# Design review: a nanobody against transketolase

Target, transketolase: MALEDLAMFRSVPMSTVFYPSDGVSTEKAVELAANTKGICFIRTSRPENAIIYSNKEDFQIGQAKVVLKSQDDQVTVIGAGVTLHEVAAAFLMKKEKINIRVLDPFTIKPLDRKLILDSARATKGRILTVEDHYYEGGIGEAVSSAVVGEPSVTVTRLAISQVPRSGKPAELLKMFGIDKDAIVQAVKGLVSKA

Starting nanobody, numbered sequentially rather than by an antibody scheme: EVQLVESGGGVVQPGGSLRLSCAASGFTFDKYAIYWYRQAAGIERELIASIFLDRYKHYVDSVKGRFTISRDNSENTMYLQMNSLRAEDTGLYYCAKARSGAMIIGNGGYRFVYWGQGTLVTVSS

Predicted complex (target, then binder):
Amino acid sequence: MALEDLAMFRSVPMSTVFYPSDGVSTEKAVELAANTKGICFIRTSRPENAIIYSNKEDFQIGQAKVVLKSQDDQVTVIGAGVTLHEVAAAFLMKKEKINIRVLDPFTIKPLDRKLILDSARATKGRILTVEDHYYEGGIGEAVSSAVVGEPSVTVTRLAISQVPRSGKPAELLKMFGIDKDAIVQAVKGLVSKA
Amino acid sequence: EVQLVESGGGVVQPGGSLRLSCAASGFTFDKYAIYWYRQAAGIERELIASIFLDRYKHYVDSVKGRFTISRDNSENTMYLQMNSLRAEDTGLYYCAKARSGAMIIGNGGYRFVYWGQGTLVTVSS
């Protein structure tokens, strides 16, 4: 997986950029792309990833999915592909008692700006993005651009800042600071800053 | 070094069949989307079929039901089975590999692939 590819795809005029997080959403992305005018890019996760979505789940271009939601969510966490699974591992299988809202963007371009803004406002203006992409041109930049006009919203980003090496997937996620433990620490840091 | 070598082109009568092969080397074959493009005289290259993870396949409408893309990961080879060939199928057929782990659908993707040299298919009229 190229760690700069979302940046490249987002820059193509009139492109649609998908990053589905499981096999179900990947099949839906292929169907949608086949029926969309213009070039479509589908960045996919490894096929061995767990299935998140029912086969009956509806997916649309520009509509994110709410994966986790409660009444008193403290942070909106946005992950996709492998990092969505890391967020789920941290907060669904959890020791953690911090309420968070989790969004899966599904498309990076167009982004679901309305749901992201609504979610940020519901979570004290706190957004955390987590991505297996370099900081430049990725999900965090797309989200930051979408909310830049909102002075009460801040975006904290976990992304890759170093040249990748060989290693097992879990070791690489830990080395890059985008695994479940890093996500928990980032959320705790955000909640503790009043 | 990425290398893609097409073979199996030739001359065939309308209604006939051909099977194209693409031998690949220089990358982890099963981790990338692989494509067939074709180019008729005076026209830009057109994506006609793609395959990713042996499961996610896409075909342009003009070849649906007639062409089948497949791959053999143990032999690092992709195939295009072309049935019910028509004169408009004449052209130079290119194997292509995505530069990234993304699957590309739609025209314009030529900037994001590595190319083979092409194999000529002629459907005699």

All structures were modeled and all binding outcomes predicted from them, not measured.

## 1. I105F

The I105F mutation in CDR3 gave weaker predicted binding than the starting design, which remained the reference. Binder I105 had rested against target A33, with its backbone hydrogen-bonded to that of target C40. With phenylalanine, the complex could not be modeled reliably. A rigid ring may have been too bulky where the two backbones met.

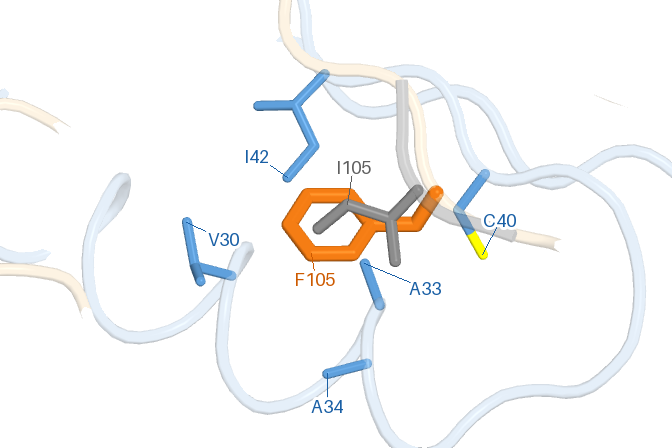
I105F is shown with the old side chain in gray, the new one in orange, and target V30, A33, A34, C40 and I42 in blue. Only one of the repeated predictions is pictured each time, with dashes for its possible hydrogen bonds; the discussion ignores those that don't recur across predictions.

## 2. F52L

F52L, in CDR2, was expected to hurt binding and was not kept. The ring of binder F52 had lain against target T44, whereas the leucine mutant had no dependable binding geometry. Since leucine is also hydrophobic, the loss suggested that the size or flat face of the ring mattered.

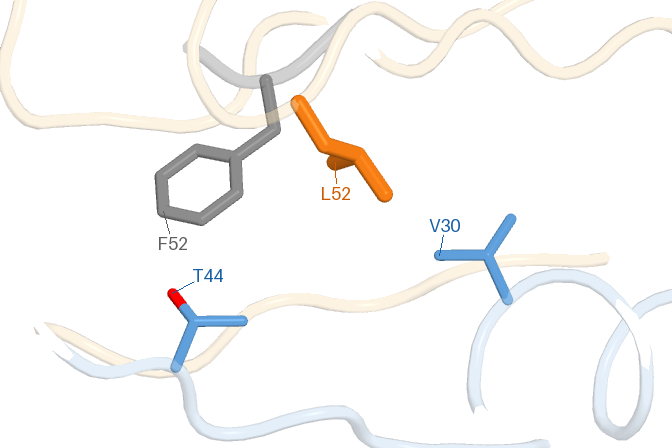
F52L is overlaid on the reference pose beside target V30 and T44.

## 3. N107P

Predicted binding improved with N107P in CDR3, and this mutant became the reference. Binder N107 had only grazed target I39, while proline settled against target G38. Glycine leaves its backbone exposed, a surface that a compact nonpolar ring can approach closely. Proline may also have stiffened the binder loop in a useful shape.

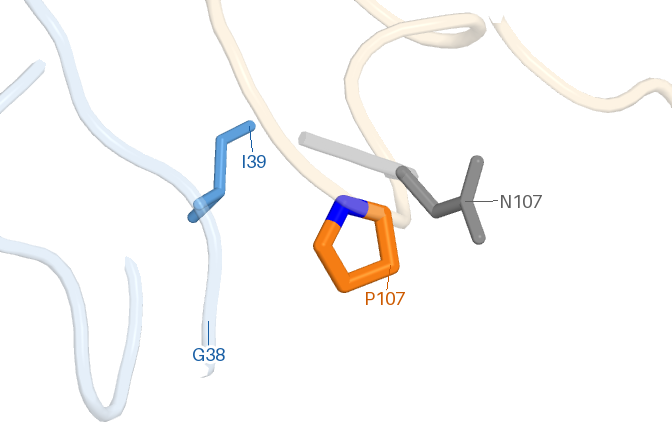
N107P is shown with target G38 and I39.

## 4. I34L/F52W/G101D/A102Y

The I34L/F52W/G101D/A102Y mutant was expected to be a much stronger binder, and all four mutations entered the reference.

In CDR2, W52 kept the contact with target T44 and extended to target T26, consistent with its larger ring system. In CDR3, G101 had only brushed target T44, but D101 hydrogen-bonded to it through its own backbone, including a backbone-to-backbone bond. Binder Y102 lay against target F9, as alanine had, now offering it an aromatic partner. Position 34 in CDR1 had no persistent target contact before or after.

Elsewhere in the binder, S100 gained a hydrogen bond to the backbone of target A2, I105 reached target V30, and F112 exchanged target I39 for M8. This suggested that CDR3 had reseated as a whole, although no single mutation could be credited with the gain.

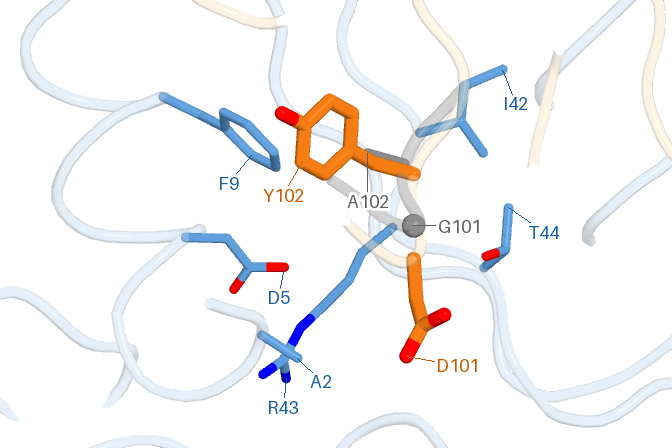
G101D and A102Y are shown among target A2, D5, F9, I42, R43 and T44.

## 5. I104M

I104M in CDR3 had a positive predicted effect and was carried into the reference. Binder I104 had touched both target I39 and F41, whereas methionine engaged only F41. The contacts alone did not explain the gain. Possibly the flexible, unbranched side chain fitted the aromatic ring with less strain.

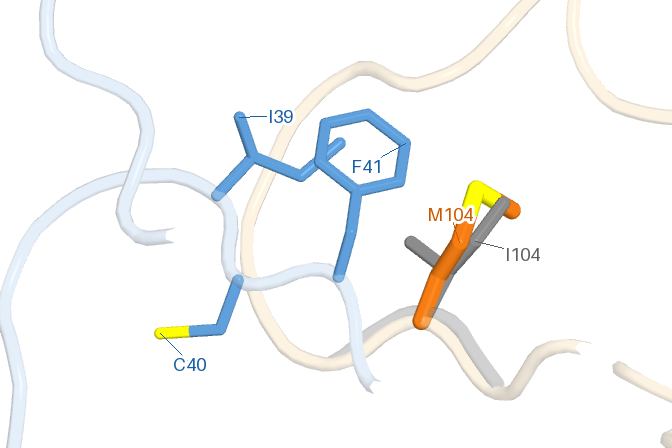
I104M is shown next to target I39, C40 and F41.

## 6. R111V

Predicted binding was much weaker with R111V in CDR3, so mutant 5 stayed the reference. Binder R111 had made only glancing contact with target M8, S11 and V12, and valine made no lasting contact at all. Binder Y56 also lost its packing against target V30. These changes seemed small for so large a penalty, and arginine may have had an indirect role in supporting the loop or orienting the binder.

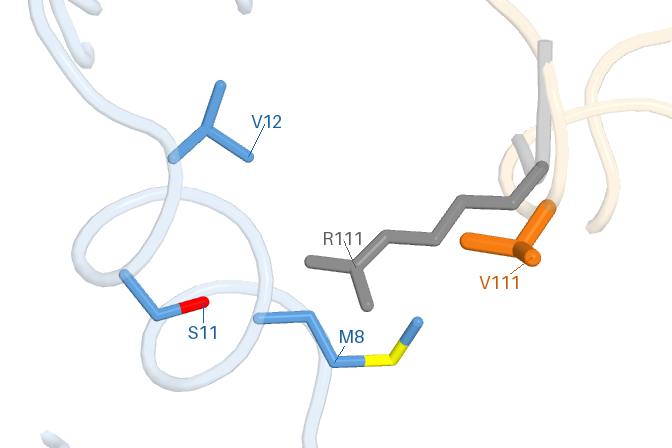
R111V is shown near target M8, S11 and V12.

## 7. W52I/R55V/G106R/F112W

Together, W52I/R55V/G106R/F112W had a strongly negative predicted effect, and none was retained. In the reference CDR2, W52 had covered target T26 and T44, and R55 had formed a salt bridge with target E27. In CDR3, G106 had skimmed target G38 and I39, while F112 had nestled among target M8, F9, V12 and F41.

The mutant could not be placed on the target with confidence. Loss of a ring, loss of a charge pair and crowding from the larger CDR3 side chains were all plausible causes, but could not be separated.

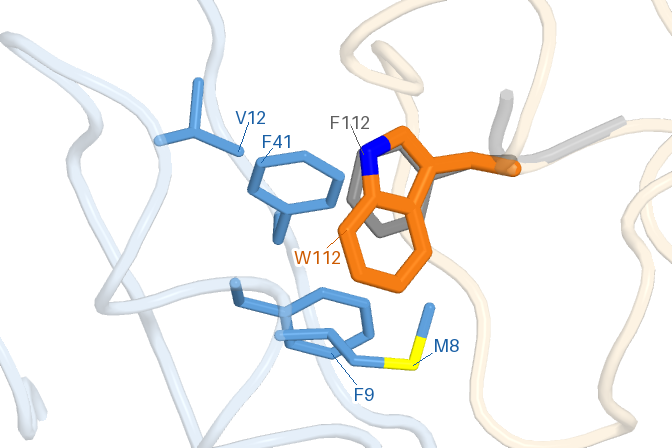
F112W is overlaid on the reference pose among target M8, F9, V12 and F41.

## 8. I105M

I105M in CDR3 greatly reduced predicted binding and was set aside. Methionine preserved the packing against target V30 and A33 and the backbone bond to target C40. It also reached target A34, and binder M104 picked up target I39, so lost contacts did not account for the result. Taken with I105F, it suggested that this site preferred the compact, β-branched shape of isoleucine, which tends to support an extended backbone.

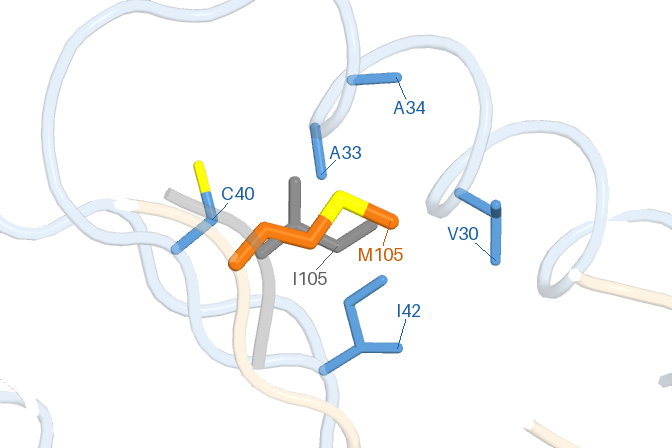
I105M is shown with target V30, A33, A34, C40 and I42.

## 9. G106Q

The CDR3 mutant G106Q was expected to be a far weaker binder, and the reference kept its glycine. Binder G106 had lightly touched target G38 and I39, and with glutamine no reliable complex emerged. The loop may have had no room for a side chain here, or may have needed backbone angles that glycine adopts most easily.

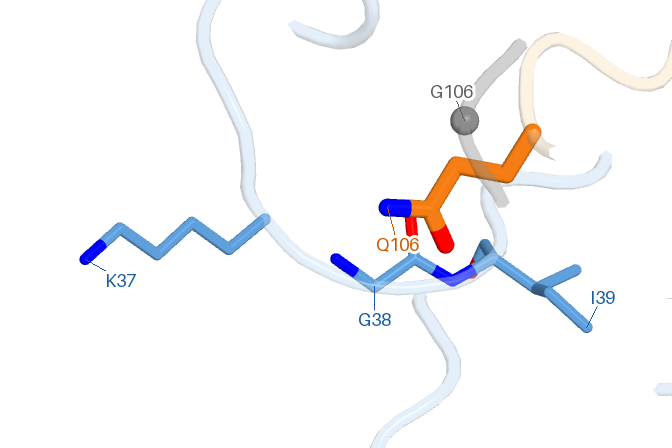
G106Q is shown beside target K37, G38 and I39.

## 10. W52M/S100T/Y102S/M104I

W52M/S100T/Y102S/M104I was expected to hurt binding substantially and was not adopted. In CDR2, M52 held on to target T44 but not T26. In CDR3, T100 merely brushed target A2 and F41, without the hydrogen bond that serine had made to A2. Binder S102 met target F41 instead of F9, and I104 spread across target F9, I39 and F41.

Among unmutated binder residues, D101 lost its backbone-to-backbone bond with target T44, and F112 left target V12 and F41 for I39. M104I reversed an earlier favorable mutation and probably contributed, but the penalty could not be apportioned.

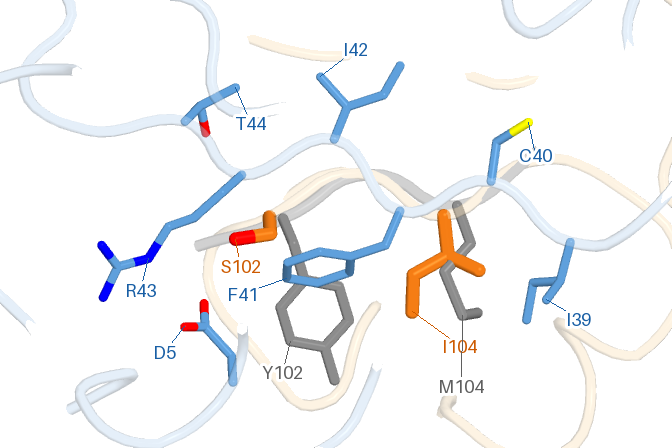
Y102S and M104I are shown with target D5 and the stretch from I39 to T44.

## 11. W52M/S100T/Y102A/M104I

With W52M/S100T/Y102A/M104I, predicted binding was far weaker than for the reference, which stayed in place. Binder M52 retained only target T44. T100 traded the hydrogen bond to target A2 for packing against target F9, which binder A102 still touched. Binder I104 and F112 both gained contact with target I39.

Binder D101 lost its backbone hydrogen bonds to target T44 and sat near target D5, a probably repulsive pairing of negative charges. As in mutant 10, added nonpolar contacts apparently failed to offset the loss of aromatic side chains and hydrogen bonds.

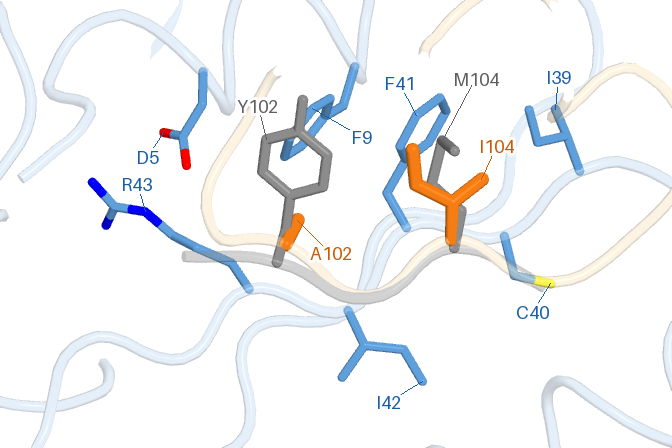
Y102A and M104I are shown with target D5, F9 and the stretch from I39 to R43.

## 12. R55S/S100G/Y102K/G106R

Predicted binding was sharply reduced by R55S/S100G/Y102K/G106R, and the set was dropped. The mutations removed the CDR2 side chain that had paired with target E27, along with the CDR3 side chains that had bonded to target A2 and leaned on target F9. They also replaced the glycine beside target G38 and I39 with a long, charged residue. No trustworthy pose was obtained, leaving the part played by each unresolved.

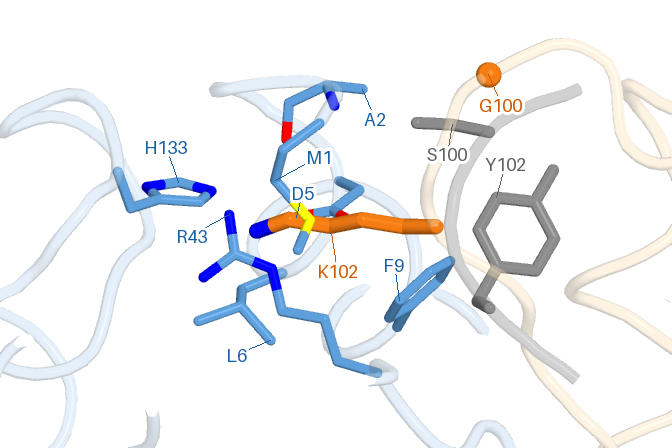
Y102K and S100G are overlaid on the reference pose with target M1, A2, D5, L6, F9, R43 and H133.

## 13. Y102R

The predicted effect of Y102R in CDR3 was strongly negative, so tyrosine stayed. Binder Y102 had rested on target F9, but the arginine mutant had no well-defined placement. Designs with alanine or serine here had still yielded modeled interfaces, so the missing ring was probably not the whole explanation. A long, positively charged side chain may have been poorly tolerated beside this nonpolar patch.

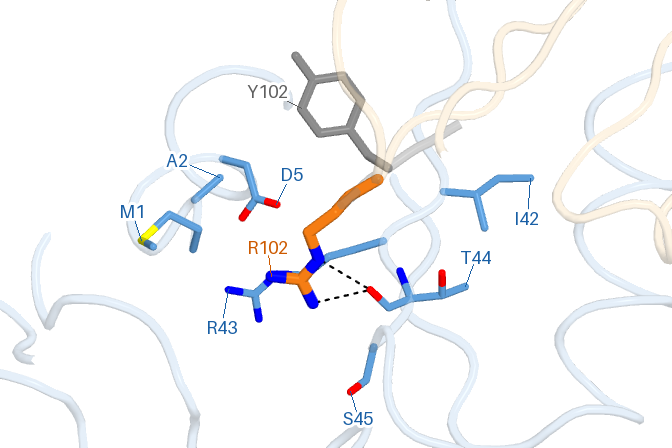
Y102R is shown with target M1, A2, D5 and the stretch from I42 to S45.

## 14. S100I

S100I in CDR3 made predicted binding much weaker and was not carried forward. Isoleucine replaced the hydrogen bond to the backbone of target A2 with packing against target A2, D5 and F9. Binder W52, Y102 and M104 gained contacts with target I42, F41 and I39, respectively, but binder D101 lost its backbone-to-backbone bond with target T44.

That bond had also disappeared in both mutants containing S100T. A small polar residue at position 100 therefore seemed to let the neighboring backbone seat in a way that β-branched residues did not.

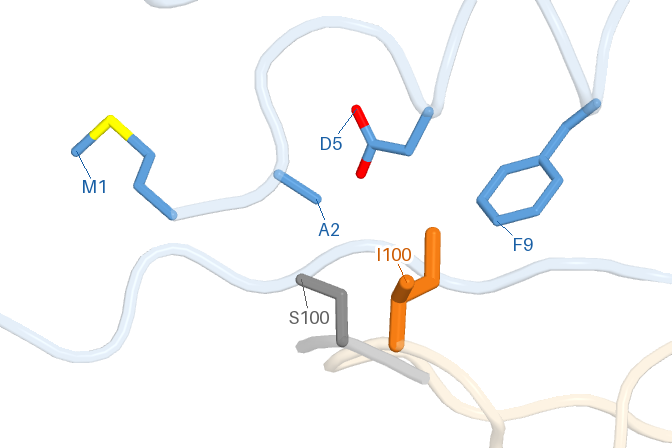
S100I is shown among target M1, A2, D5 and F9.

## 15. R55Y

R55Y in CDR2 was expected to give a much weaker binder, and the reference was left unchanged. The salt bridge from binder R55 to target E27 disappeared, and tyrosine made only slight contact with target P47. A neutral ring could not replace the charge pairing, which was the likeliest reason for the loss.

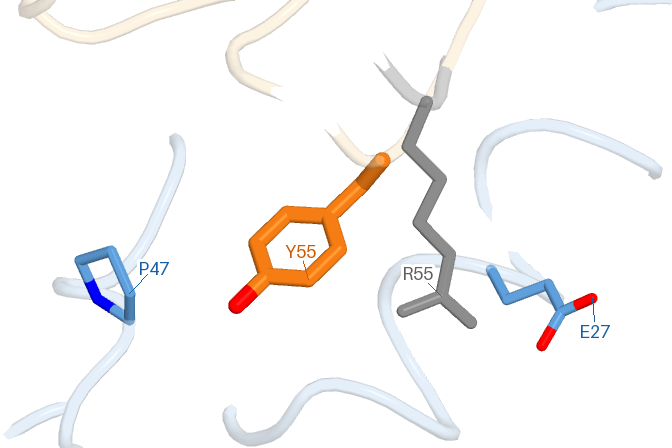
R55Y is shown with target E27 and P47.

## Final design and target preferences

The best design was mutant 5, which carried I34L/F52W/G101D/A102Y/I104M/N107P. Its predicted binding was much stronger than that of the starting design, and its interface was modeled with confidence.

Final sequence: EVQLVESGGGVVQPGGSLRLSCAASGFTFDKYALYWYRQAAGIERELIASIWLDRYKHYVDSVKGRFTISRDNSENTMYLQMNSLRAEDTGLYYCAKARSDYMMIGPGGYRFVYWGQGTLVTVSS

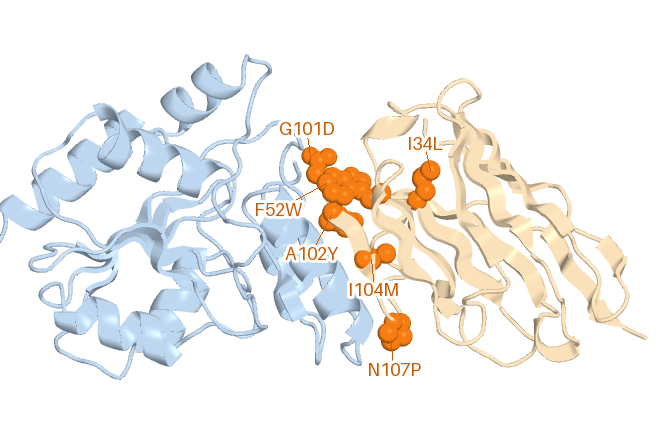
The final complex is shown with the target in pale blue, the binder in pale orange, and side chains that differ from the start as orange spheres.

The predictions favored a CDR3 that paired backbone to backbone with the target, joining binder D101, M103 and I105 to target T44, I42 and C40. In the final model, D101 also touched target M1 and hydrogen-bonded to its backbone. Along this binder loop, the preferred residues were a small polar serine at 100, a flexible methionine at 104, a branched isoleucine at 105, glycine at 106 and proline at 107. Aromatic Y102 met target F9, and F112 filled the hydrophobic patch of target M8, F9, V12 and F41, although it was never mutated alone. Binder R111 was favored over valine despite its sparse contacts.

In CDR2, the predictions favored a broad aromatic ring at 52, over target T26 and T44, and positively charged R55 opposite target E27. Binder Y56 and H58 covered the target helix from T26 to A34, but no alternatives were tried.

The predictions argued against branched residues at binder position 100, positive charge at 102, longer or bulkier residues at 105, large side chains at 106, and removal of the ring at 52 or the charge at 55. They favored preserving the backbone pairing and the salt bridge over adding hydrophobic contact.